# A nanobody against a bacterial CENP-V/GFA domain

The target was a bacterial CENP-V/GFA domain-containing protein.

Target sequence: MQNGSCLCGAVAFTIDGELSQPSACHCGQCRKQSGHVWSSTWTHQDHLSFTASDTLTWFRASDTARRGFCRSCGSFLFWQHNDEDTISISMGALSEPTGLTLSKHIFVADKGDYYDITDDLPQRAQ

Starting nanobody, numbered sequentially along the chain: QVQLVESGGGLVRTGGSLRLSCAASGSILDYAVVKWYRQAPGLQREWIATITISGKVNYASSVEGRFTGSRENEETVYLYLNNLEPEDTAVYYCEVTLLFNDRAYWGQGTQVTVSS

In silico complex, binder last:
């Protein structure tokens, strides 16, 4: 059982199920919304239960995907493809200890120019 | 640049079976939605299956029970075509949509021909 929330607590949830090892997404949309690289884990959406969700707001980033955030505090929390039975969850929203460790970098071809990747983790251009 | 290659098509008799594969460069399929479509001559492209990153497969009613999708690894997915009928004759395509940035890729297609 893992718990999580936005910064202000108005979106709060529990996860009862396996979480993927996290990735770090360097794509432009993720950087704009999170303020830097966005690290996330995924699970089946049926594992996710909300204890508070009144401020949870979805931005439809495209015809195929939506991005969930708290409209009160602005926390970027979720990403979901319309055709997926899974949901991606911000690592920053999870209560510690998470039991998870960053496993790879994705969309490195879209990396910002203001930083270097200094760990030895696998890097994927896409 | 990501490249997708469908393969495994061919000529089979009614009742026959084929295994189609969709191979993607760059090992991207662990973070991608994979869909199979087909297009028969003179018809619109028809969705037939969706394979999620968890491995769950959803099928169009026209193929459910006869076709099986599976995810092999981050480079390859399969579509098993069983109990083929002449109406299944079409070019079969995979579409790969990457998570997070909505980039989508199509392969060139692979021809399936079912003789009566």
């Amino acid at each position: 059982m893992q718990n999580g929330s936005c910064l202000c607590g108005a979106v709060a949830f529990t996860i009862d199920g396996e979480l993927s090892q996290p990735s770090a997404c360097h794509c432009g949309q993720c950087r704009k919304q999170s303020g830097h690289v966005w690290s996330s884990t995924w699970t089946h959406q049926d594992h996710l239960s909300f204890t508070a969700s009144d401020t949870l707001t979805w931005f439809r980033a495209s015809d195929t995907a939506r991005r969930g955030f708290c409209r009160s505090c602005g926390s970027f929390l979720f990403w979901q493809h319309n055709d997926e039975d899974t949901i991606s969850i911000s690592m920053g929203a999870l209560s510690e200890p998470t039991g998870l460790t960053l496993s790879k970098h994705i969309f490195v071809a879209d990396k910002g120019d203001y930083y270097d990747i200094t760990d030895d983790l696998p890097q994927r251009a896409q | 640049q990501v490249q997708l290659v469908e393969s495994g098509g061919g000529l089979v008799r009614t009742g026959g079976s084929l295994r189609l594969s969709c191979a993607a460069s760059g090992s991207i399929l662990d973070y991608a939605v994979v869909k199979w479509y087909r297009q028969a001559p003179g018809l619109q492209r028809e969705w037939i299956a969706t394979i999620t990153i968890s491995g769950k497969v959803n099928y169009a009613s026209s193929v459910e029970g006869r076709f099986t999708g599976s995810r092999e690894n981050e480079e390859t997915v399969y579509l098993y075509l069983n109990n083929l009928e002449p109406e299944d004759t079409a070019v079969y395509y995979c579409e790969v949509t990457l998570l997070f940035n909505d980039r989508a890729y199509w392969g060139q297609g692979t021809q399936v021909t079912v003789s009566s």

All structures and binding outcomes described here were computed, not measured.

## Step 1: T52K + L98V

Mutating CDR2 and CDR3 together with T52K + L98V gave a predicted loss against the starting nanobody, which remained the reference. Binder T52 had rested against target E84 and D85 and hydrogen-bonded to D85, while binder L98 lay against target F107. Lysine might seem suited to that acidic loop, but the mutant could not be placed reliably on the target. Its contacts therefore offered no explanation, and neither mutation could be blamed alone.

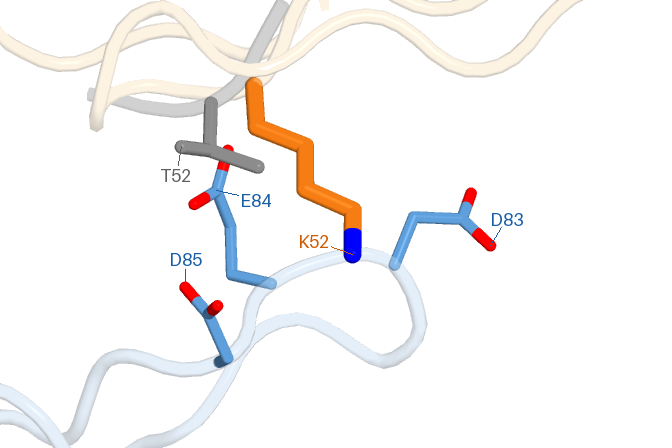
T52K near target D83, E84 and D85, with the old side chain in gray, the new one in orange and target residues in blue. The close-ups each come from a single predicted structure, whose polar contacts are dashed; the description keeps to bonds found in a majority of the models.

## Step 2: I53H + L99M

The pair I53H + L99M outperformed the reference in silico by a wide margin and replaced it. In CDR2, I53 had touched target W42, E84 and T86, with a backbone hydrogen bond to E84. Histidine kept that bond and the packing against W42 and E84, and added a hydrogen bond to T86 that an aliphatic side chain cannot make. In CDR3, M99 leaned on target W79 as leucine had. The new polar contact was a plausible source of the gain, although this step did not separate the mutations.

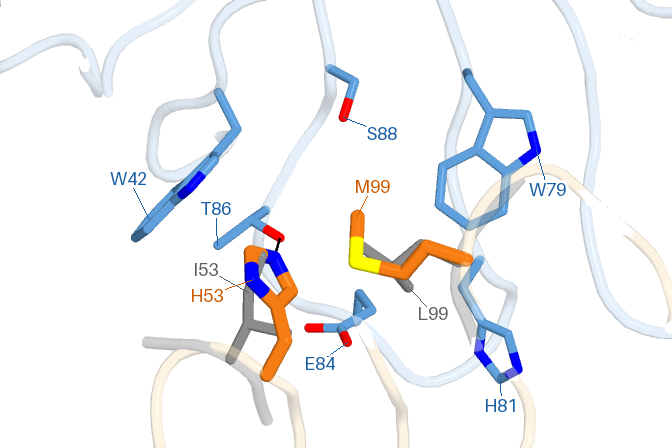
I53H + L99M with target W42, W79, H81, E84, T86 and S88.

## Step 3: T97E

With T97E in CDR3, the nanobody was more likely to bind, by the model, and became the new reference. Threonine had made no lasting contact, whereas the longer glutamate reached target H81 and formed a hydrogen bond. Binder Y31 also gained contact with target F107 and Q126, including a hydrogen bond to the Q126 backbone. These additions apparently outweighed the cost of bringing a negative charge near target D83.

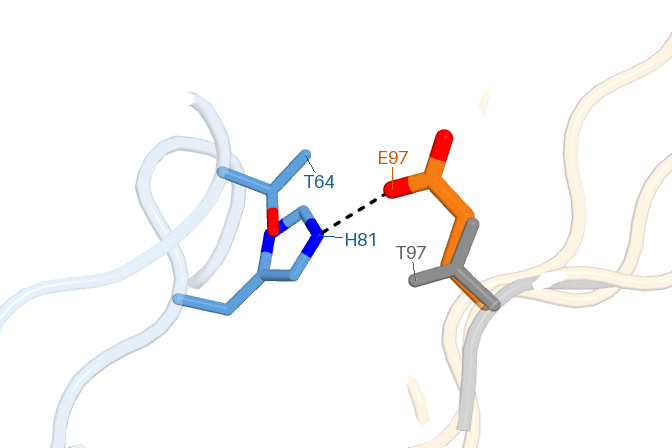
T97E beside target T64 and H81.

## Step 4: F100I + R103Y

The CDR3 mutations F100I + R103Y produced a large predicted loss and were discarded. Binder F100 had occupied a largely hydrophobic pocket formed by target C25, C30, W38, W79, S88, I106 and F107, with its backbone hydrogen-bonded to R67. Binder R103 had formed a salt bridge with target D110. No dependable arrangement emerged for the mutant complex. A smaller, branched isoleucine might fill the pocket poorly, but that inference rested on the old contacts, and R103 had changed too.

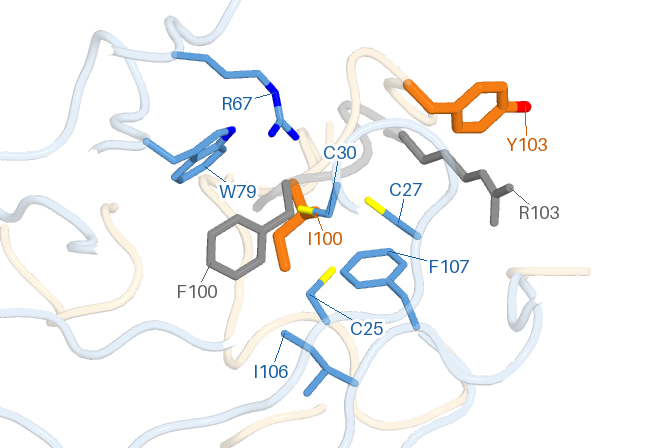
F100I + R103Y with target C25, C27, C30, R67, W79, I106 and F107.

## Step 5: D102M

D102M, also in CDR3, underperformed in silico and was not kept. Aspartate had hydrogen-bonded to target Q29 and S62; methionine instead settled against target A65, W79 and H81. Binder E97 gained a hydrogen bond to target T64, but binder Y31 lost its contacts with target F107 and Q126. The new nonpolar contact seemed an inadequate exchange for the interactions given up.

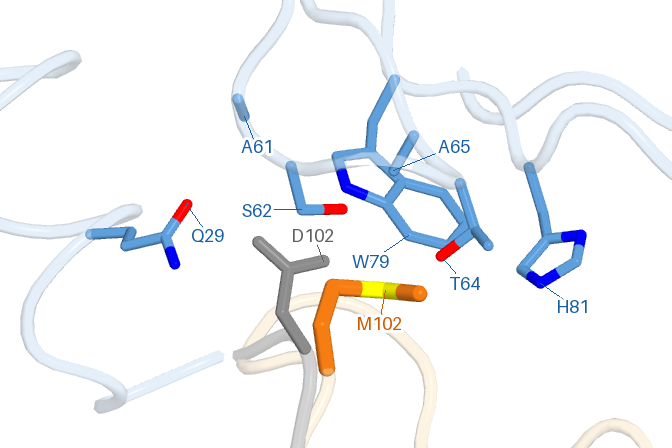
D102M among target Q29, S62, A65, W79 and H81.

## Step 6: F100Y

F100Y was about level with the reference by the score, so phenylalanine stayed. Tyrosine preserved the pocket contacts of this CDR3 residue and added hydrogen bonds to target S40 and S88. The pocket thus accepted a hydroxyl without rewarding it, perhaps because the new bonds only repaid the cost of removing that group from water.

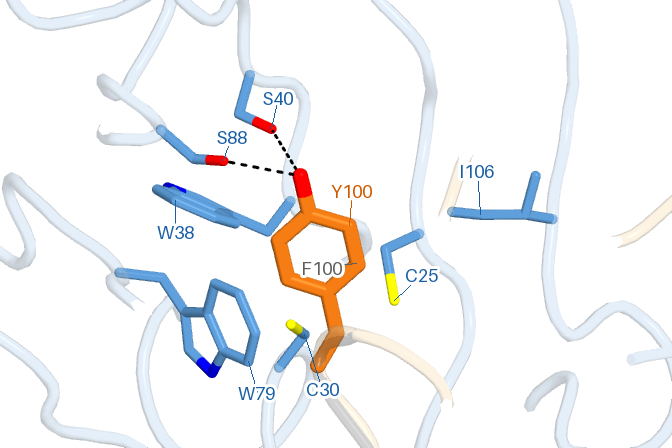
F100Y surrounded by target C25, C30, W38, S40, W79, S88 and I106.

## Step 7: S54R

The CDR2 mutation S54R brought neither a predicted gain nor a loss, and the reference stood. Arginine lay against target W42, as serine had, and formed no salt bridge with the nearby acidic loop. Contacts elsewhere shifted in both directions. For example, binder Y31 gained a hydrogen bond to target K104 but lost its bond to Q126, and binder D30 lost its salt bridge to K104. These changes may have canceled out.

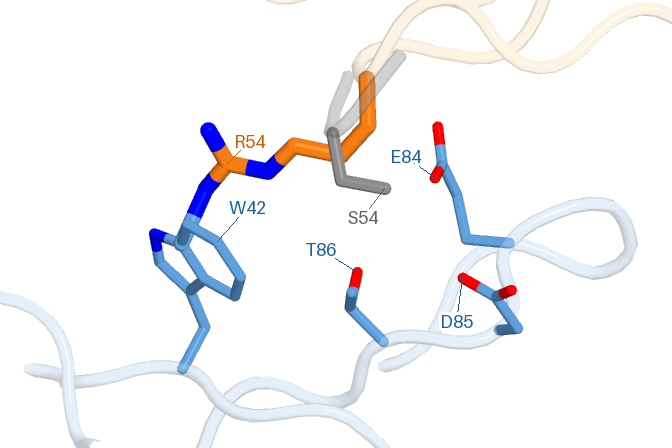
S54R near target W42, E84, D85 and T86.

## Step 8: T52Y + E97S

T52Y + E97S was predicted to destabilize the complex greatly and was dropped. Binder T52 had touched target E84, and the larger tyrosine reached D83 as well. Serine at binder position 97 lost the hydrogen bond to target H81, while binder Y31 and V33 parted from target Q126 and E84, respectively. The result was consistent with the value of E97 seen in step 3, although the bulky tyrosine could also have contributed.

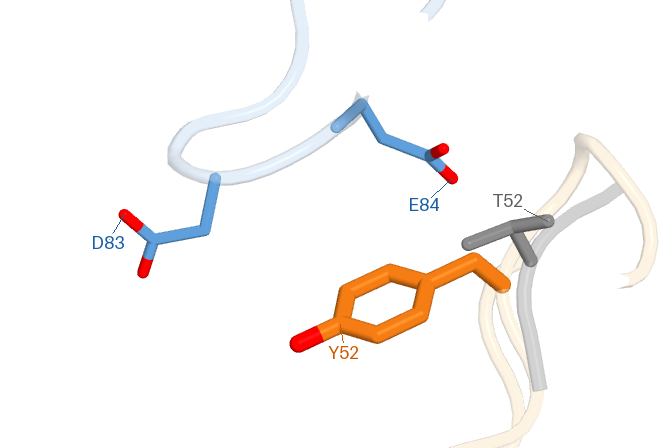
T52Y beside target D83 and E84.

## Step 9: T52D + N58T

With T52D + N58T in CDR2, the nanobody was about as likely to bind as before, by the model, and neither mutation was retained. Binder D52 still touched target E84, now with its negative charge close to those of E84 and D85. Position 58 made no persistent contact with either side chain. A new hydrogen bond from binder H53 to target W42 may have offset the expected repulsion.

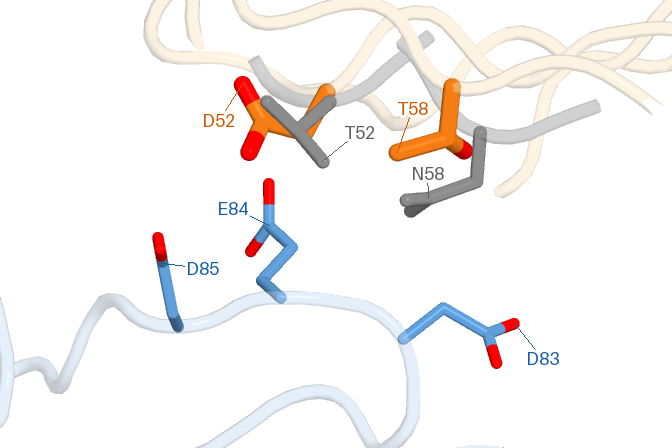
T52D + N58T with target D83, E84 and D85.

## Step 10: R103L

R103L in CDR3 roughly matched the reference in silico and was not adopted. The salt bridge to target D110 disappeared, and leucine only grazed target Q126. That ion pair apparently contributed little, as is common when charges are accessible to water. This also pointed toward F100I as the likelier cause of the loss in step 4, though R103Y was never tested alone.

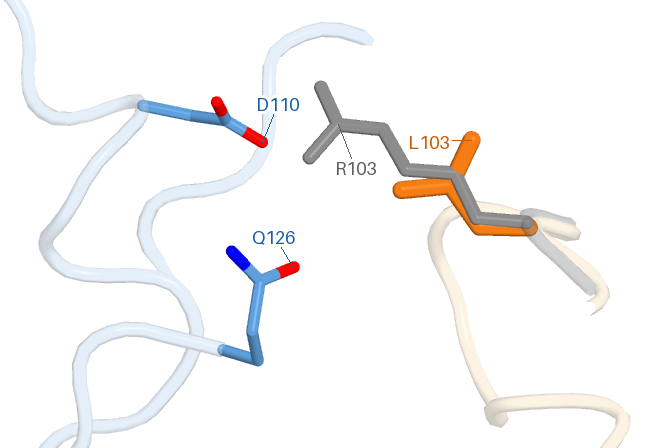
R103L with target D110 and Q126.

## Step 11: H53R

H53R in CDR2 was far superior by the score and became the reference. Arginine retained histidine's contacts with target W42, E84 and T86, including the backbone hydrogen bond to E84. It added a salt bridge to E84 and hydrogen bonds to T86 and S88. Nearby, binder T52 hydrogen-bonded to target D85, and binder M99 gained contact with target E84. Arginine appeared to suit this mixed surface because its long chain preserved packing while its guanidinium group engaged both carboxylate and hydroxyl-bearing residues.

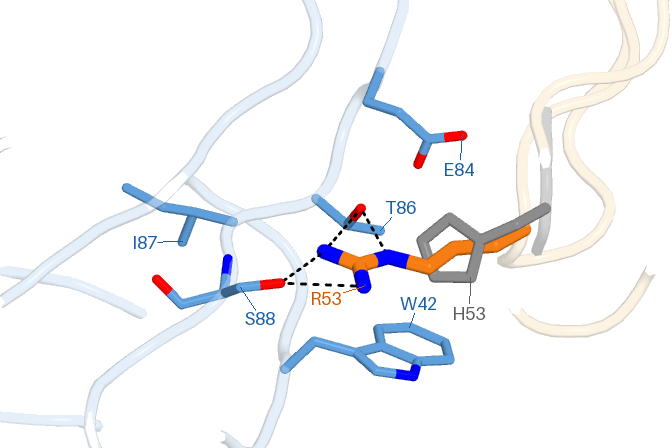
H53R among target W42, E84, T86, I87 and S88.

## Step 12: V33E + F100P

Combining V33E in CDR1 with F100P in CDR3 caused a large predicted loss, leaving the reference unchanged. Binder V33 had nestled against target H81 and E84; glutamate gave up that packing and placed a negative charge near D83 and E84. Proline still touched target C25, C30, W38 and W79 but no longer reached S88, I106 or F107, and its backbone bonded to W79 instead of R67. Among other shifts, binder D30 lost its salt bridge to target R124. Charge repulsion and an underfilled pocket were both credible causes, and their shares could not be separated.

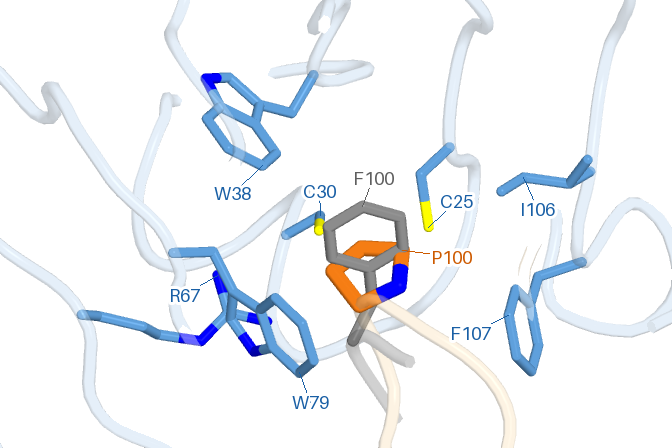
F100P with target C25, C30, W38, R67, W79, I106 and F107.

## Step 13: R53I

R53I, which restored the starting residue, underperformed severely in silico, so arginine stayed. Isoleucine maintained the packing against target W42, E84 and T86 and the backbone bond to E84. It lost the salt bridge and the hydrogen bonds to T86 and S88, and binder M99 withdrew from target E84. The comparison suggested that arginine's advantage lay mainly in its polar end.

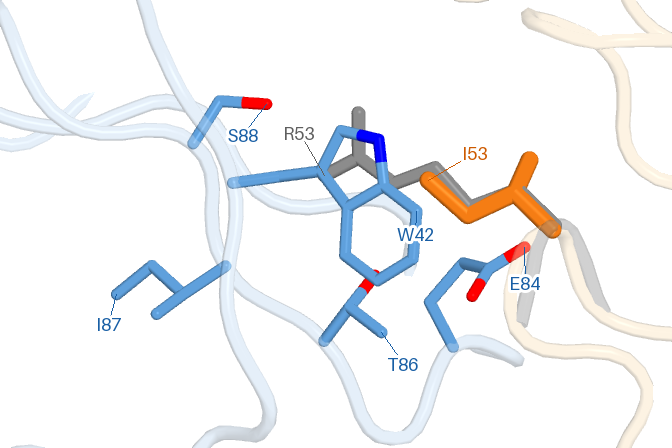
R53I among target W42, E84, T86, I87 and S88.

## Step 14: R103L

Tried again on the reference now carrying R53, R103L left predicted stability essentially unchanged and was not kept. In this background, binder R103 had no salt bridge to target D110 and merely brushed target Q126, as did leucine. Binder Y105 gained a hydrogen bond to Q126 without evident benefit. Position 103 again seemed peripheral.

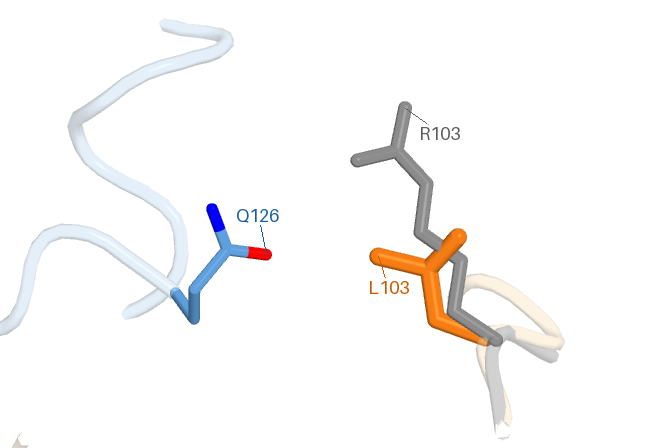
R103L beside target Q126.

## Step 15: R53Q

The R53Q mutant was inferior by the score and was set aside. Glutamine kept the contact with target W42, the backbone bond to E84 and a hydrogen bond to T86. It lacked the salt bridge, the bond to S88 and the packing against E84 and T86. A shorter, neutral polar side chain apparently supplied only part of what arginine offered.

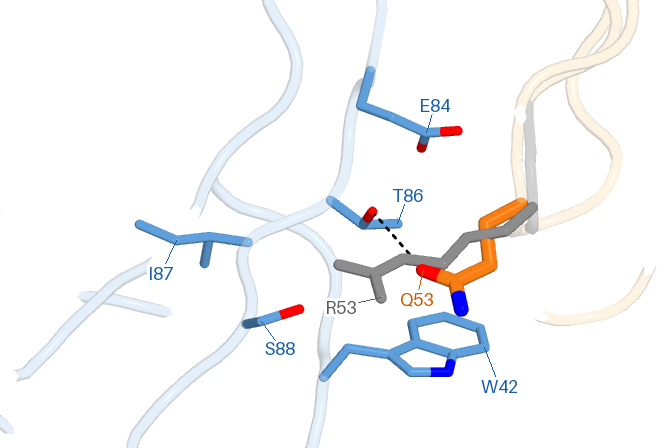
R53Q among target W42, E84, T86, I87 and S88.

## Step 16: D30E

D30E in CDR1 made the nanobody less likely to bind, by the model, and the reference was retained. Aspartate had formed salt bridges with target K104 and R124, whereas glutamate engaged only K104. Binder S27 also lost its backbone hydrogen bond to R124, and binder Y31 its packing against K104. Since the charge was unchanged, the extra methylene probably disturbed the geometry of this network.

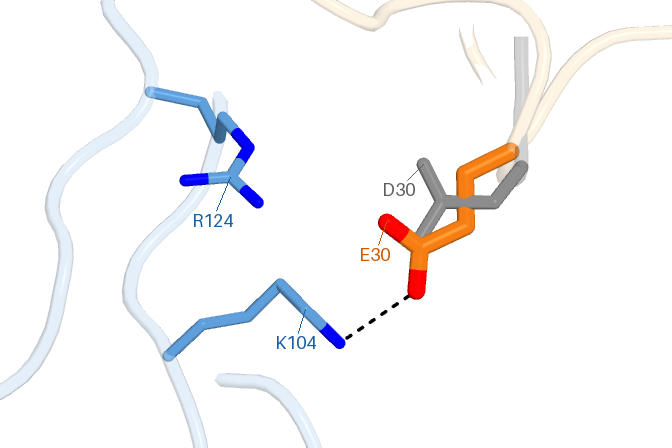
D30E with target K104 and R124.

## The final design and what the target favored

The best design was the reference established in step 11. It carried I53R + T97E + L99M relative to the starting nanobody and far outperformed it in silico, with a confidently predicted interface.

Final sequence: QVQLVESGGGLVRTGGSLRLSCAASGSILDYAVVKWYRQAPGLQREWIATITRSGKVNYASSVEGRFTGSRENEETVYLYLNNLEPEDTAVYYCEVELMFNDRAYWGQGTQVTVSS

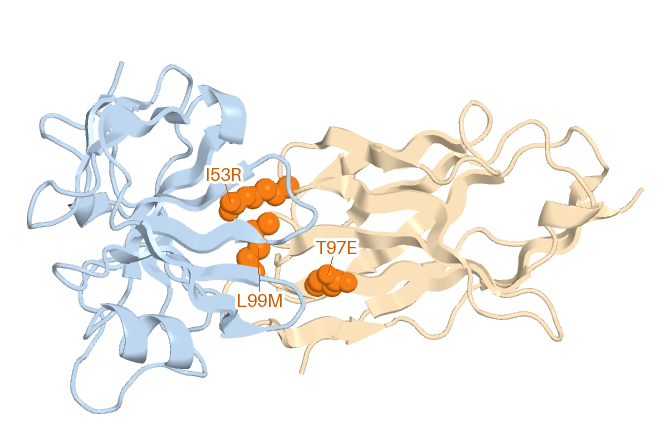
The whole final complex, with the target in pale blue, the binder in pale orange and the side chains that differ from the start as orange spheres.

The predictions favored an aromatic anchor supported by well-placed polar groups. At binder position 100, phenylalanine and tyrosine served about equally in the pocket around target W38, W79 and F107. At position 53, arginine was preferred to histidine, glutamine and isoleucine, probably because it combined contact with target W42 and polar bonds to E84, T86 and S88. Glutamate was favored at position 97, where it reached target H81, and aspartate at position 30, where it bridged target K104 and R124. Methionine at position 99 fitted against target W79, although its own contribution was never isolated.

The predictions disfavored lengthening binder D30 or replacing D102, the partner of target Q29 and S62, with methionine. Designs that removed the aromatic ring at position 100, shortened E97 or put an acid at position 33 also fared badly, though each carried a second mutation. Binder positions 54 and 103 tolerated the substitutions tried without gaining from them. Positive charge near the target's acidic loop was not sufficient by itself: it gave a predicted gain at position 53, where the side chain could form a salt bridge and hydrogen bonds while keeping its packing.